The target is a phage ABA sandwich domain-containing protein from Pseudomonas.

Target sequence: MMDRELLELAAKAAGYELIEWTDLWQGDPGHPRVCEEGFLMLVDESRALWNPLVNDGDALRLAVKLGLHIDCAFLCAMPKDLFGKNPDDWSEGADIDSDDECELMRRAIVHAVAKIGKSIP

Starting binder, a 71-residue minibinder: SSADAGDPEEVRAKKVRIMKRKYRDAIRIVGSDPEDLALVAIMKQAIEERDSTRFTAAYLEFRNRAIAARQ

This is the structural model for those sequences.
Amino acid sequence: MMDRELLELAAKAAGYELIEWTDLWQGDPGHPRVCEEGFLMLVDESRALWNPLVNDGDALRLAVKLGLHIDCAFLCAMPKDLFGKNPDDWSEGADIDSDDECELMRRAIVHAVAKIGKSIP
Amino acid sequence: SSADAGDPEEVRAKKVRIMKRKYRDAIRIVGSDPEDLALVAIMKQAIEERDSTRFTAAYLEFRNRAIAARQ
Repeated sequence: MMDRELLELAAKAAGYELIEWTDLWQGDPGHPRVCEEGFLMLVDESRALWNPLVNDGDALRLAVKLGLHIDCAFLCAMPKDLFGKNPDDWSEGADIDSDDECELMRRAIVHAVAKIGKSIP
Repeated sequence: SSADAGDPEEVRAKKVRIMKRKYRDAIRIVGSDPEDLALVAIMKQAIEERDSTRFTAAYLEFRNRAIAARQ
């Protein structure tokens, strides 16, 4: 599954409104351009760049909003009501060739939330 | 050539690195439970054989058991 599709499903689960994908968003006038990729998200009449695959805050807020159990020993995430049971792999596909444990944790969160979003009509 | 050809070498190498990282994480926390030790042994053998399907099955069982034990 492609990263944009994962993000669209995750936003669906969270009830977020995505405007468009961009790599040219700055946010504040006069600051150096930051070529980060993400979705512009509508937040209280303003716009913010949203990408929980690369932004720790976006990933943490997503995990909290969806009520995830996060396991830092295994770098995985699942709905907290399934914690301690023998559940499906809710973060399936999140494992990439990376030494960055925060990146792996962010991916696990996004995959788990995207799986929730995929189940919504 | 066939669509059933094996993974490209770059993909196989990445899979091996991922398996080794997960195995390292497992051996850091495994205790003395014979069932857990058997699963870790299967993981090690699967890395040597480059069998990612067998590795994943053993790893997920090990992880599920470890998470359940924390309840």

The structures and binding effects described here are all computed, the effects by scoring modelled interfaces, and none has been measured.

Problem: Residue A68 sits on helix 3 of the binder, where its small side chain only just reaches G84 of the target. What happens with the mutation A68L, which puts a larger, greasier side chain there?

Solution: Predicted binding is essentially unchanged, so the starting design remains the running best. L68 makes fuller contact with the target's G84, but R17, on helix 1 of the binder, loses its contact with D97. The gain in one place may be offset by the loss in the other.

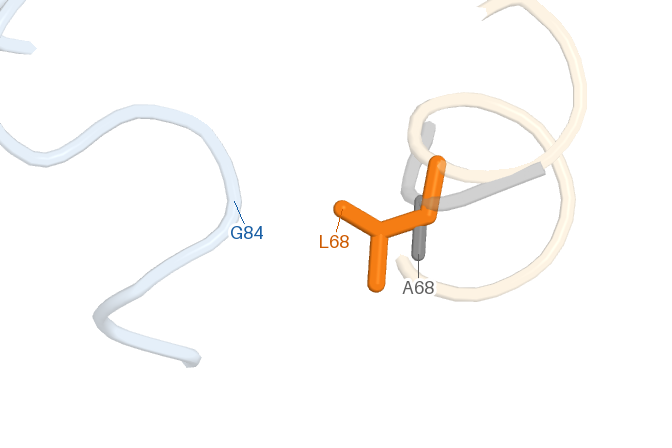
A68L beside the target's G84, with the old side chain in gray, the new one in orange and the target in blue. Here and below, any dashes link polar atoms that lie close in one sampled model; the text goes by what most predictions agree on, which may be fewer bonds.

Problem: R63, also on binder helix 3, lies against F74 and C76 of the target and forms a salt bridge with the target's D89. How does the mutation R63Q fare, keeping a polar side chain but dropping the charge?

Solution: This mutant is predicted to bind far more weakly, and R63 stays. The model gives no trustworthy placement for Q63, so its contacts can't be read. The likely reason is the lost positive charge, since neutral glutamine can't form a salt bridge with D89.

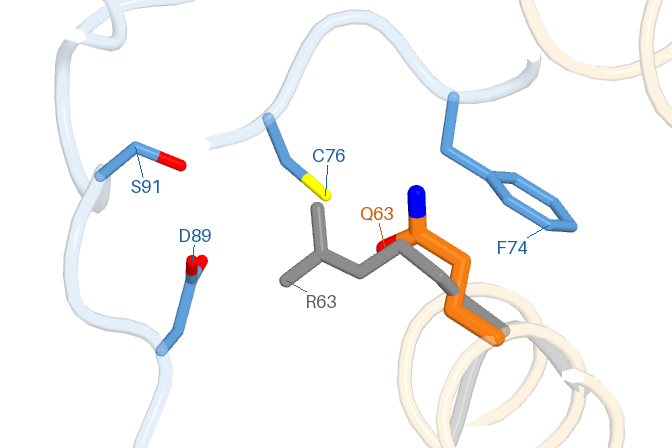
R63Q laid onto the earlier design's pose, near the target's F74, C76, D89 and S91.

Problem: Three helix 3 mutations now come together: R63M, I67D and A68Q. R63 has the contacts just described, I67 rests against the target's F83, and A68 sits at the edge of G84. Can the binder take all three?

Solution: Affinity is expected to fall sharply, and none of the three is kept. The interface is not modelled reliably, so there are no new contacts to compare. The mutant can't show how much each mutation contributes, but together they remove a positive charge near D89 and place a negative one close to the target's D71, which probably suits this surface poorly.

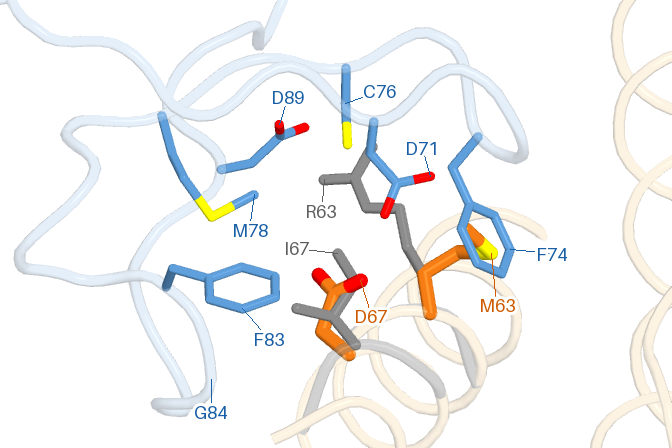
R63M and I67D laid onto the earlier design's pose, around the target's D71, F74, F83 and D89.

Problem: N64 is on binder helix 3, at the fringe of the interface, with only slight contact to N86 and P87 of the target. What does the smaller polar side chain of N64S do?

Solution: The mutant is predicted to bind about as tightly as the running best, which stays as it was. S64 forms a hydrogen bond with the target's N86, and elsewhere the binder's R28 picks up a salt bridge with E101. The contacts don't explain why these apparent gains bring no predicted benefit.

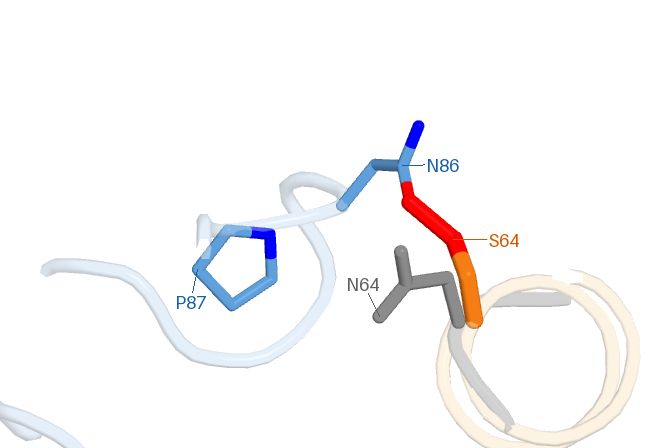
N64S near the target's N86 and P87.

Problem: The next mutant combines R17Y, R70Q and Q71L. On helix 1, R17 touches the target's D97 and forms a salt bridge with it. On helix 3, R70 does the same for D71. Q71, in the loop at the binder's end, touches F83 and hydrogen-bonds to its backbone. Can these polar contacts be traded away?

Solution: Predicted binding is much weaker, and the three mutations are dropped. No dependable arrangement emerges for the new side chains. Two positive charges facing acidic target residues are gone, which is a plausible cause, though the share of each mutation is unknown.

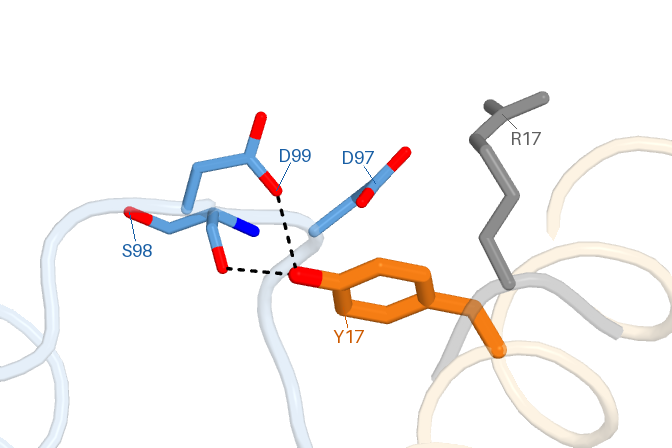
R17Y near the target's D97, S98 and D99.

Problem: Here R17A, R21E and I67L are made together. R17 pairs with the target's D97. R21, one turn further along helix 1, forms a salt bridge with D95 and lies against L104. I67 on helix 3 touches F83. What follows when all three change?

Solution: The mutant is expected to have greatly reduced affinity, so the running best is untouched. Again the modelled interface is too uncertain to read. R21E swaps a positive charge for a negative one beside acidic D95, a likely source of repulsion, but the trial doesn't separate it from the other two.

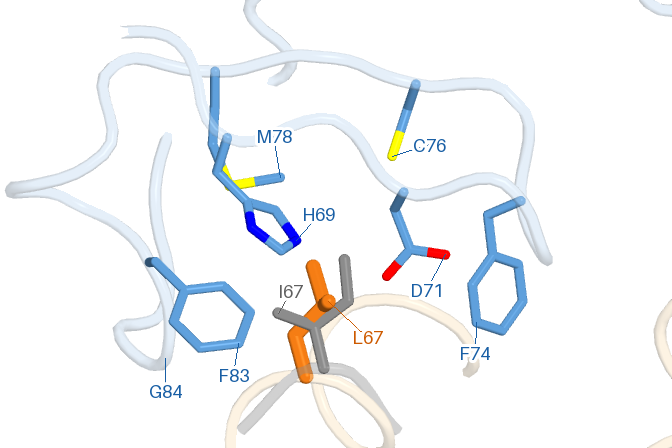
I67L laid onto the earlier design's pose, around the target's D71, F74, F83 and G84.

Problem: R70 is now changed on its own. From binder helix 3 it forms a salt bridge with the target's D71. What does R70A do to binding?

Solution: The single mutation is predicted to weaken binding severely, and R70 is retained. The model offers no firm position for A70. Alanine is small and uncharged, so the loss of the charge pairing with D71 is the probable reason.

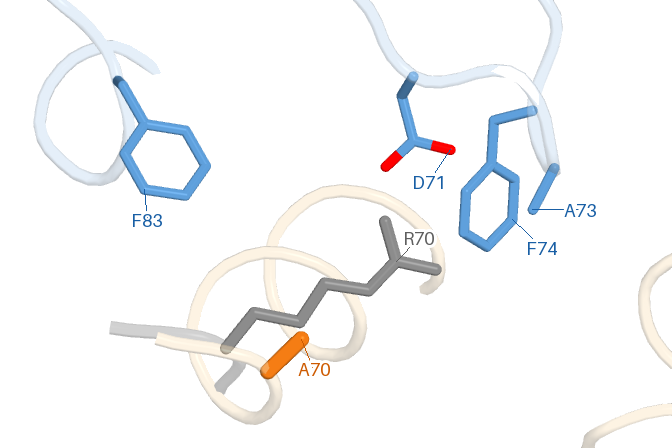
R70A near the target's D71, A73, F74 and F83.

Problem: Three helix 1 mutations are combined: K14P, R17H and R21K. K14 and R17 both contact the target's D97, R17 with a salt bridge, while R21 pairs with D95 and touches L104. Will this altered set still hold the acidic stretch?

Solution: Predicted binding drops by a wide margin, and the original three residues remain. None of the replacements has a reliably modelled contact. R21K keeps its positive charge, but proline has none and histidine is often neutral, so weaker attraction to D97 may be involved. The trial can't divide the effect among the three.

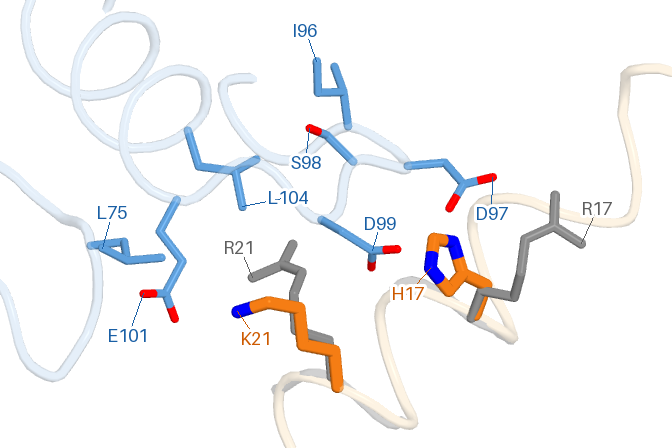
R21K and R17H laid onto the earlier design's pose, near the target's D95-flanking I96, D97, E101 and L104.

Problem: K14, on binder helix 1, lies against the target's D97. What if K14F replaces this charged side chain with an aromatic one?

Solution: This mutant is predicted to bind much more weakly, and K14 stays in the running best. F14 has no dependable placement. An uncharged ring probably makes a poorer neighbor for acidic D97 than lysine does.

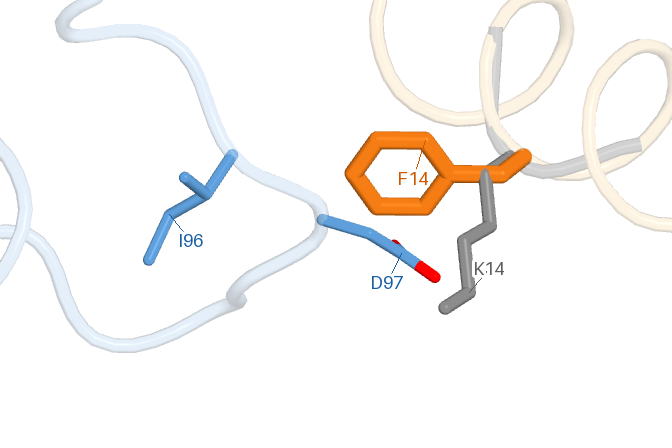
K14F laid onto the earlier design's pose, near the target's I96 and D97.

Problem: L60H, N64I and Q71Y arrive together. On helix 3, L60 touches the target's D89 and N64 grazes N86 and P87. In the end loop, Q71 contacts F83 and hydrogen-bonds to its backbone. Does the new trio make a better edge?

Solution: Predicted binding is weaker, though the fall is less steep than in the mutants with unreadable interfaces. The running best stands. H60 has only slight contact with the target's D88, I64 reaches P87, and Y71 touches H69 and F83. The binder's I67 also gains F74, while R17 loses D97. With three mutations at once, the contacts don't show which one costs the most.

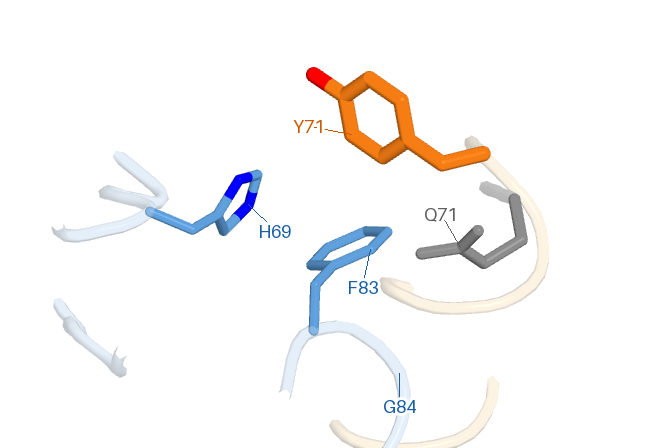
Q71Y near the target's H69, F83 and G84.

Problem: Y59, on binder helix 3, lies against F74 of the target. Can the aliphatic side chain of Y59I do the same job?

Solution: The mutation is expected to reduce affinity strongly, so Y59 is kept. I59 can't be placed with confidence. Isoleucine is greasy but has no ring, which suggests that an aromatic partner suits F74 better here.

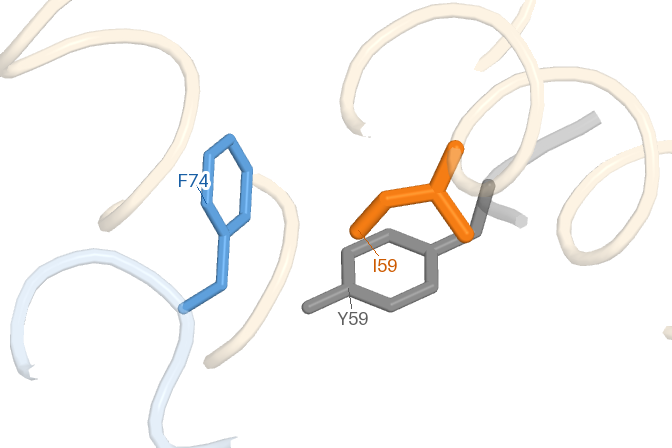
Y59I near the target's F74.

Problem: I67 on binder helix 3 contacts the target's F83. How much does it matter to trim it slightly, with I67V?

Solution: The mutant is predicted to bind more weakly, and I67 remains. V67 still touches F83, so the contact survives in the model. Valine is a little smaller than isoleucine, and may simply cover less of the greasy surface.

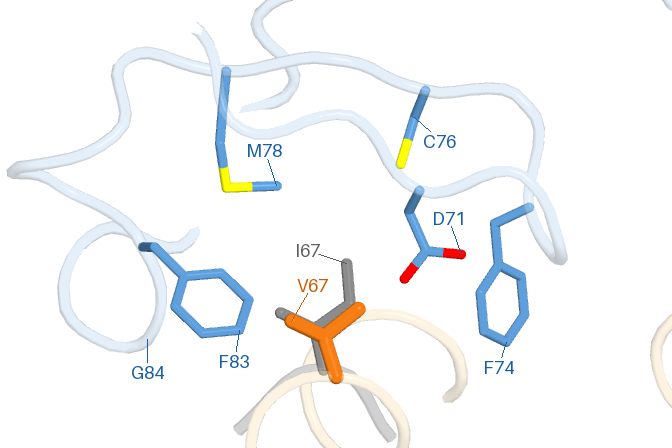
I67V around the target's D71, F74, F83 and G84.

Problem: R21 now changes alone. On binder helix 1, it forms a salt bridge with the target's D95 and rests against L104. What remains of binding after R21A?

Solution: Very little of the predicted strength: this mutant is modelled as a far weaker binder, and R21 stays. A21 has no reliable contacts. Alanine lacks both the positive charge and the length of arginine, so it probably can't replace either interaction.

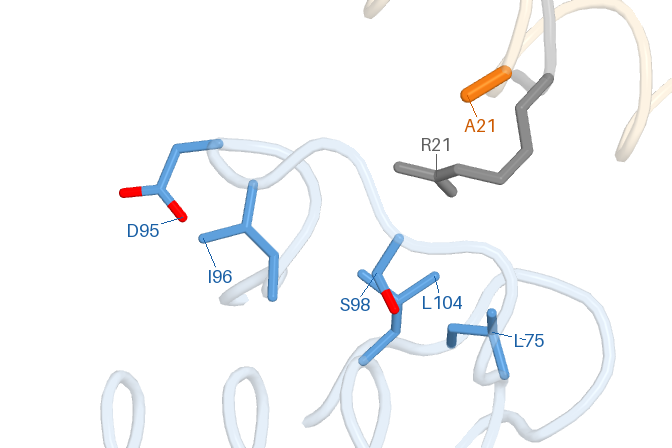
R21A near the target's L75, D95, I96 and L104.

Problem: D25, on binder helix 1, places its negative charge close to the target's E101, which is also negative. What does the neutral D25T change?

Solution: Predicted binding is stronger, and D25T is carried forward as part of the new running best. T25 now touches the target's F74. The R21 salt bridge with D95 is missing from this model, yet the design still comes out ahead. Relief from the like-charge clash with E101 is a reasonable explanation.

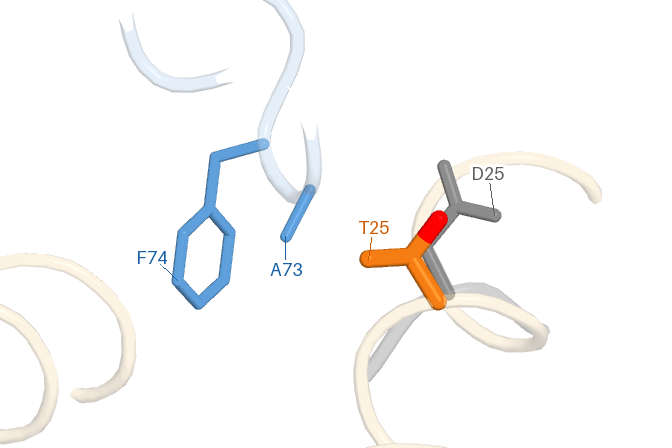
D25T near the target's A73 and F74.

Problem: On top of D25T come D7L, I29F and A68L. D7 is in a loop before helix 1, with no steady contact to the target. I29, on helix 1, touches F74, and A68, on helix 3, sits at the edge of G84. What do the three do together?

Solution: The mutant is predicted to bind more tightly, and all three mutations join the running best. F29 reaches A73 as well as F74, L68 now lies against F83, and L7 still has no steady contact. The binder's R21 regains its salt bridge with D95, and I67 adds D71 and F74. More greasy and aromatic surface near F74 and F83 probably helps, but the trial doesn't isolate any one mutation.

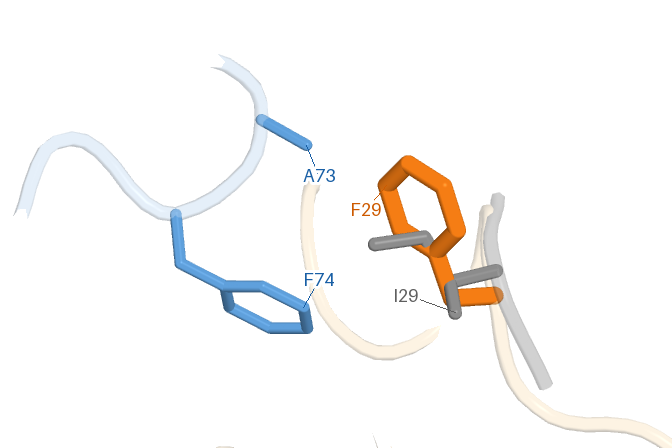
I29F near the target's A73 and F74.

Problem: E9 lies near the start of binder helix 1, without steady contact to the target. Does E9P matter to binding?

Solution: Hardly at all: predicted affinity stays level, and E9 is kept. P9 makes no steady contact either, which fits a position away from the interface.

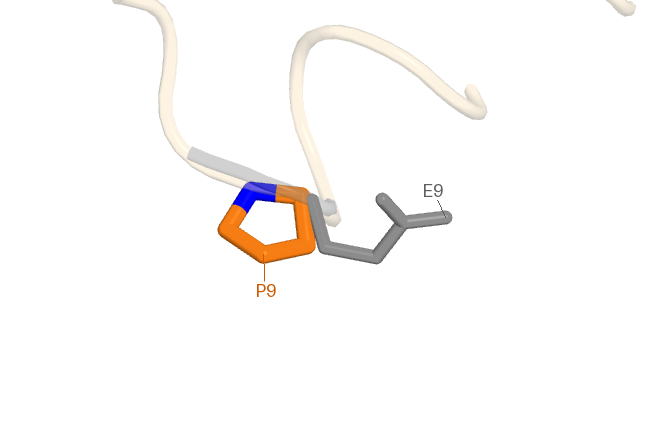
E9P, with no target residue close enough to be drawn.

Problem: R21, with its salt bridge to the target's D95 and its contact with L104, is tested once more. Can the large aromatic side chain of R21W take over?

Solution: The mutant is predicted to bind far more weakly, so R21 stays. W21 does touch the target's L75 and L104, but it has no charge to pair with D95. As with R21A, the missing positive charge is the likely problem, and greasy contact doesn't appear to make up for it.

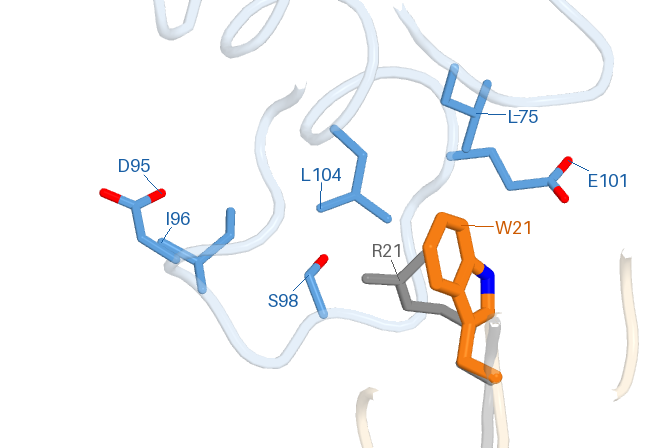
R21W near the target's L75, D95, E101 and L104.

The overall best is therefore the design carrying D7L, D25T, I29F and A68L, which is predicted to bind far more tightly than the starting binder.

Final design: SSADAGLPEEVRAKKVRIMKRKYRTAIRFVGSDPEDLALVAIMKQAIEERDSTRFTAAYLEFRNRAILARQ

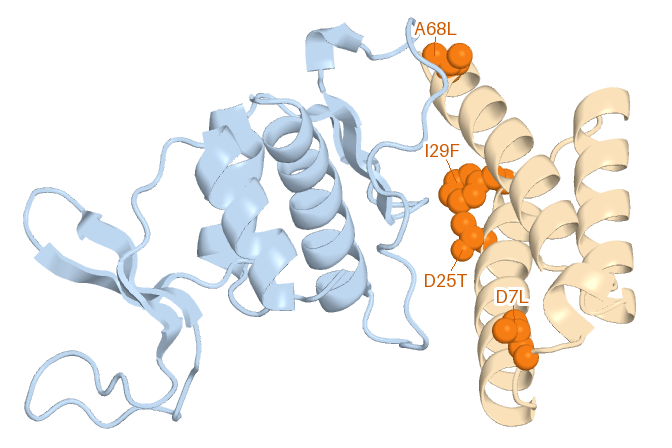
The whole final complex, with the target in pale blue, the binder in pale orange and the side chains that differ from the start as orange spheres.

What does this target want from a binder? First, the predictions favor positive charge facing its acidic residues. K14 and R17 meet D97, R21 meets D95, R63 meets D89 and R70 meets D71. Single mutations that remove the charge at 14, 21, 63 or 70 are all predicted to be very costly. R17 changed only in company, so its own weight is less certain.

Second, they favor greasy and aromatic side chains around F74 and F83. Y59 looks hard to replace with isoleucine, and I67 is predicted to do better than the slightly smaller valine. F29 and L68 belong to the best design, but their separate contributions are unresolved, and A68L alone made no predicted difference in the starting design.

The predictions advise against negative charge at position 25, near the target's E101, where threonine does better. They also disfavor swapping the arginine at 21 or the lysine at 14 for a large aromatic. Position 9 seems free to vary, and N64S is neutral, so the edges of this interface appear to offer less than its charged and aromatic core.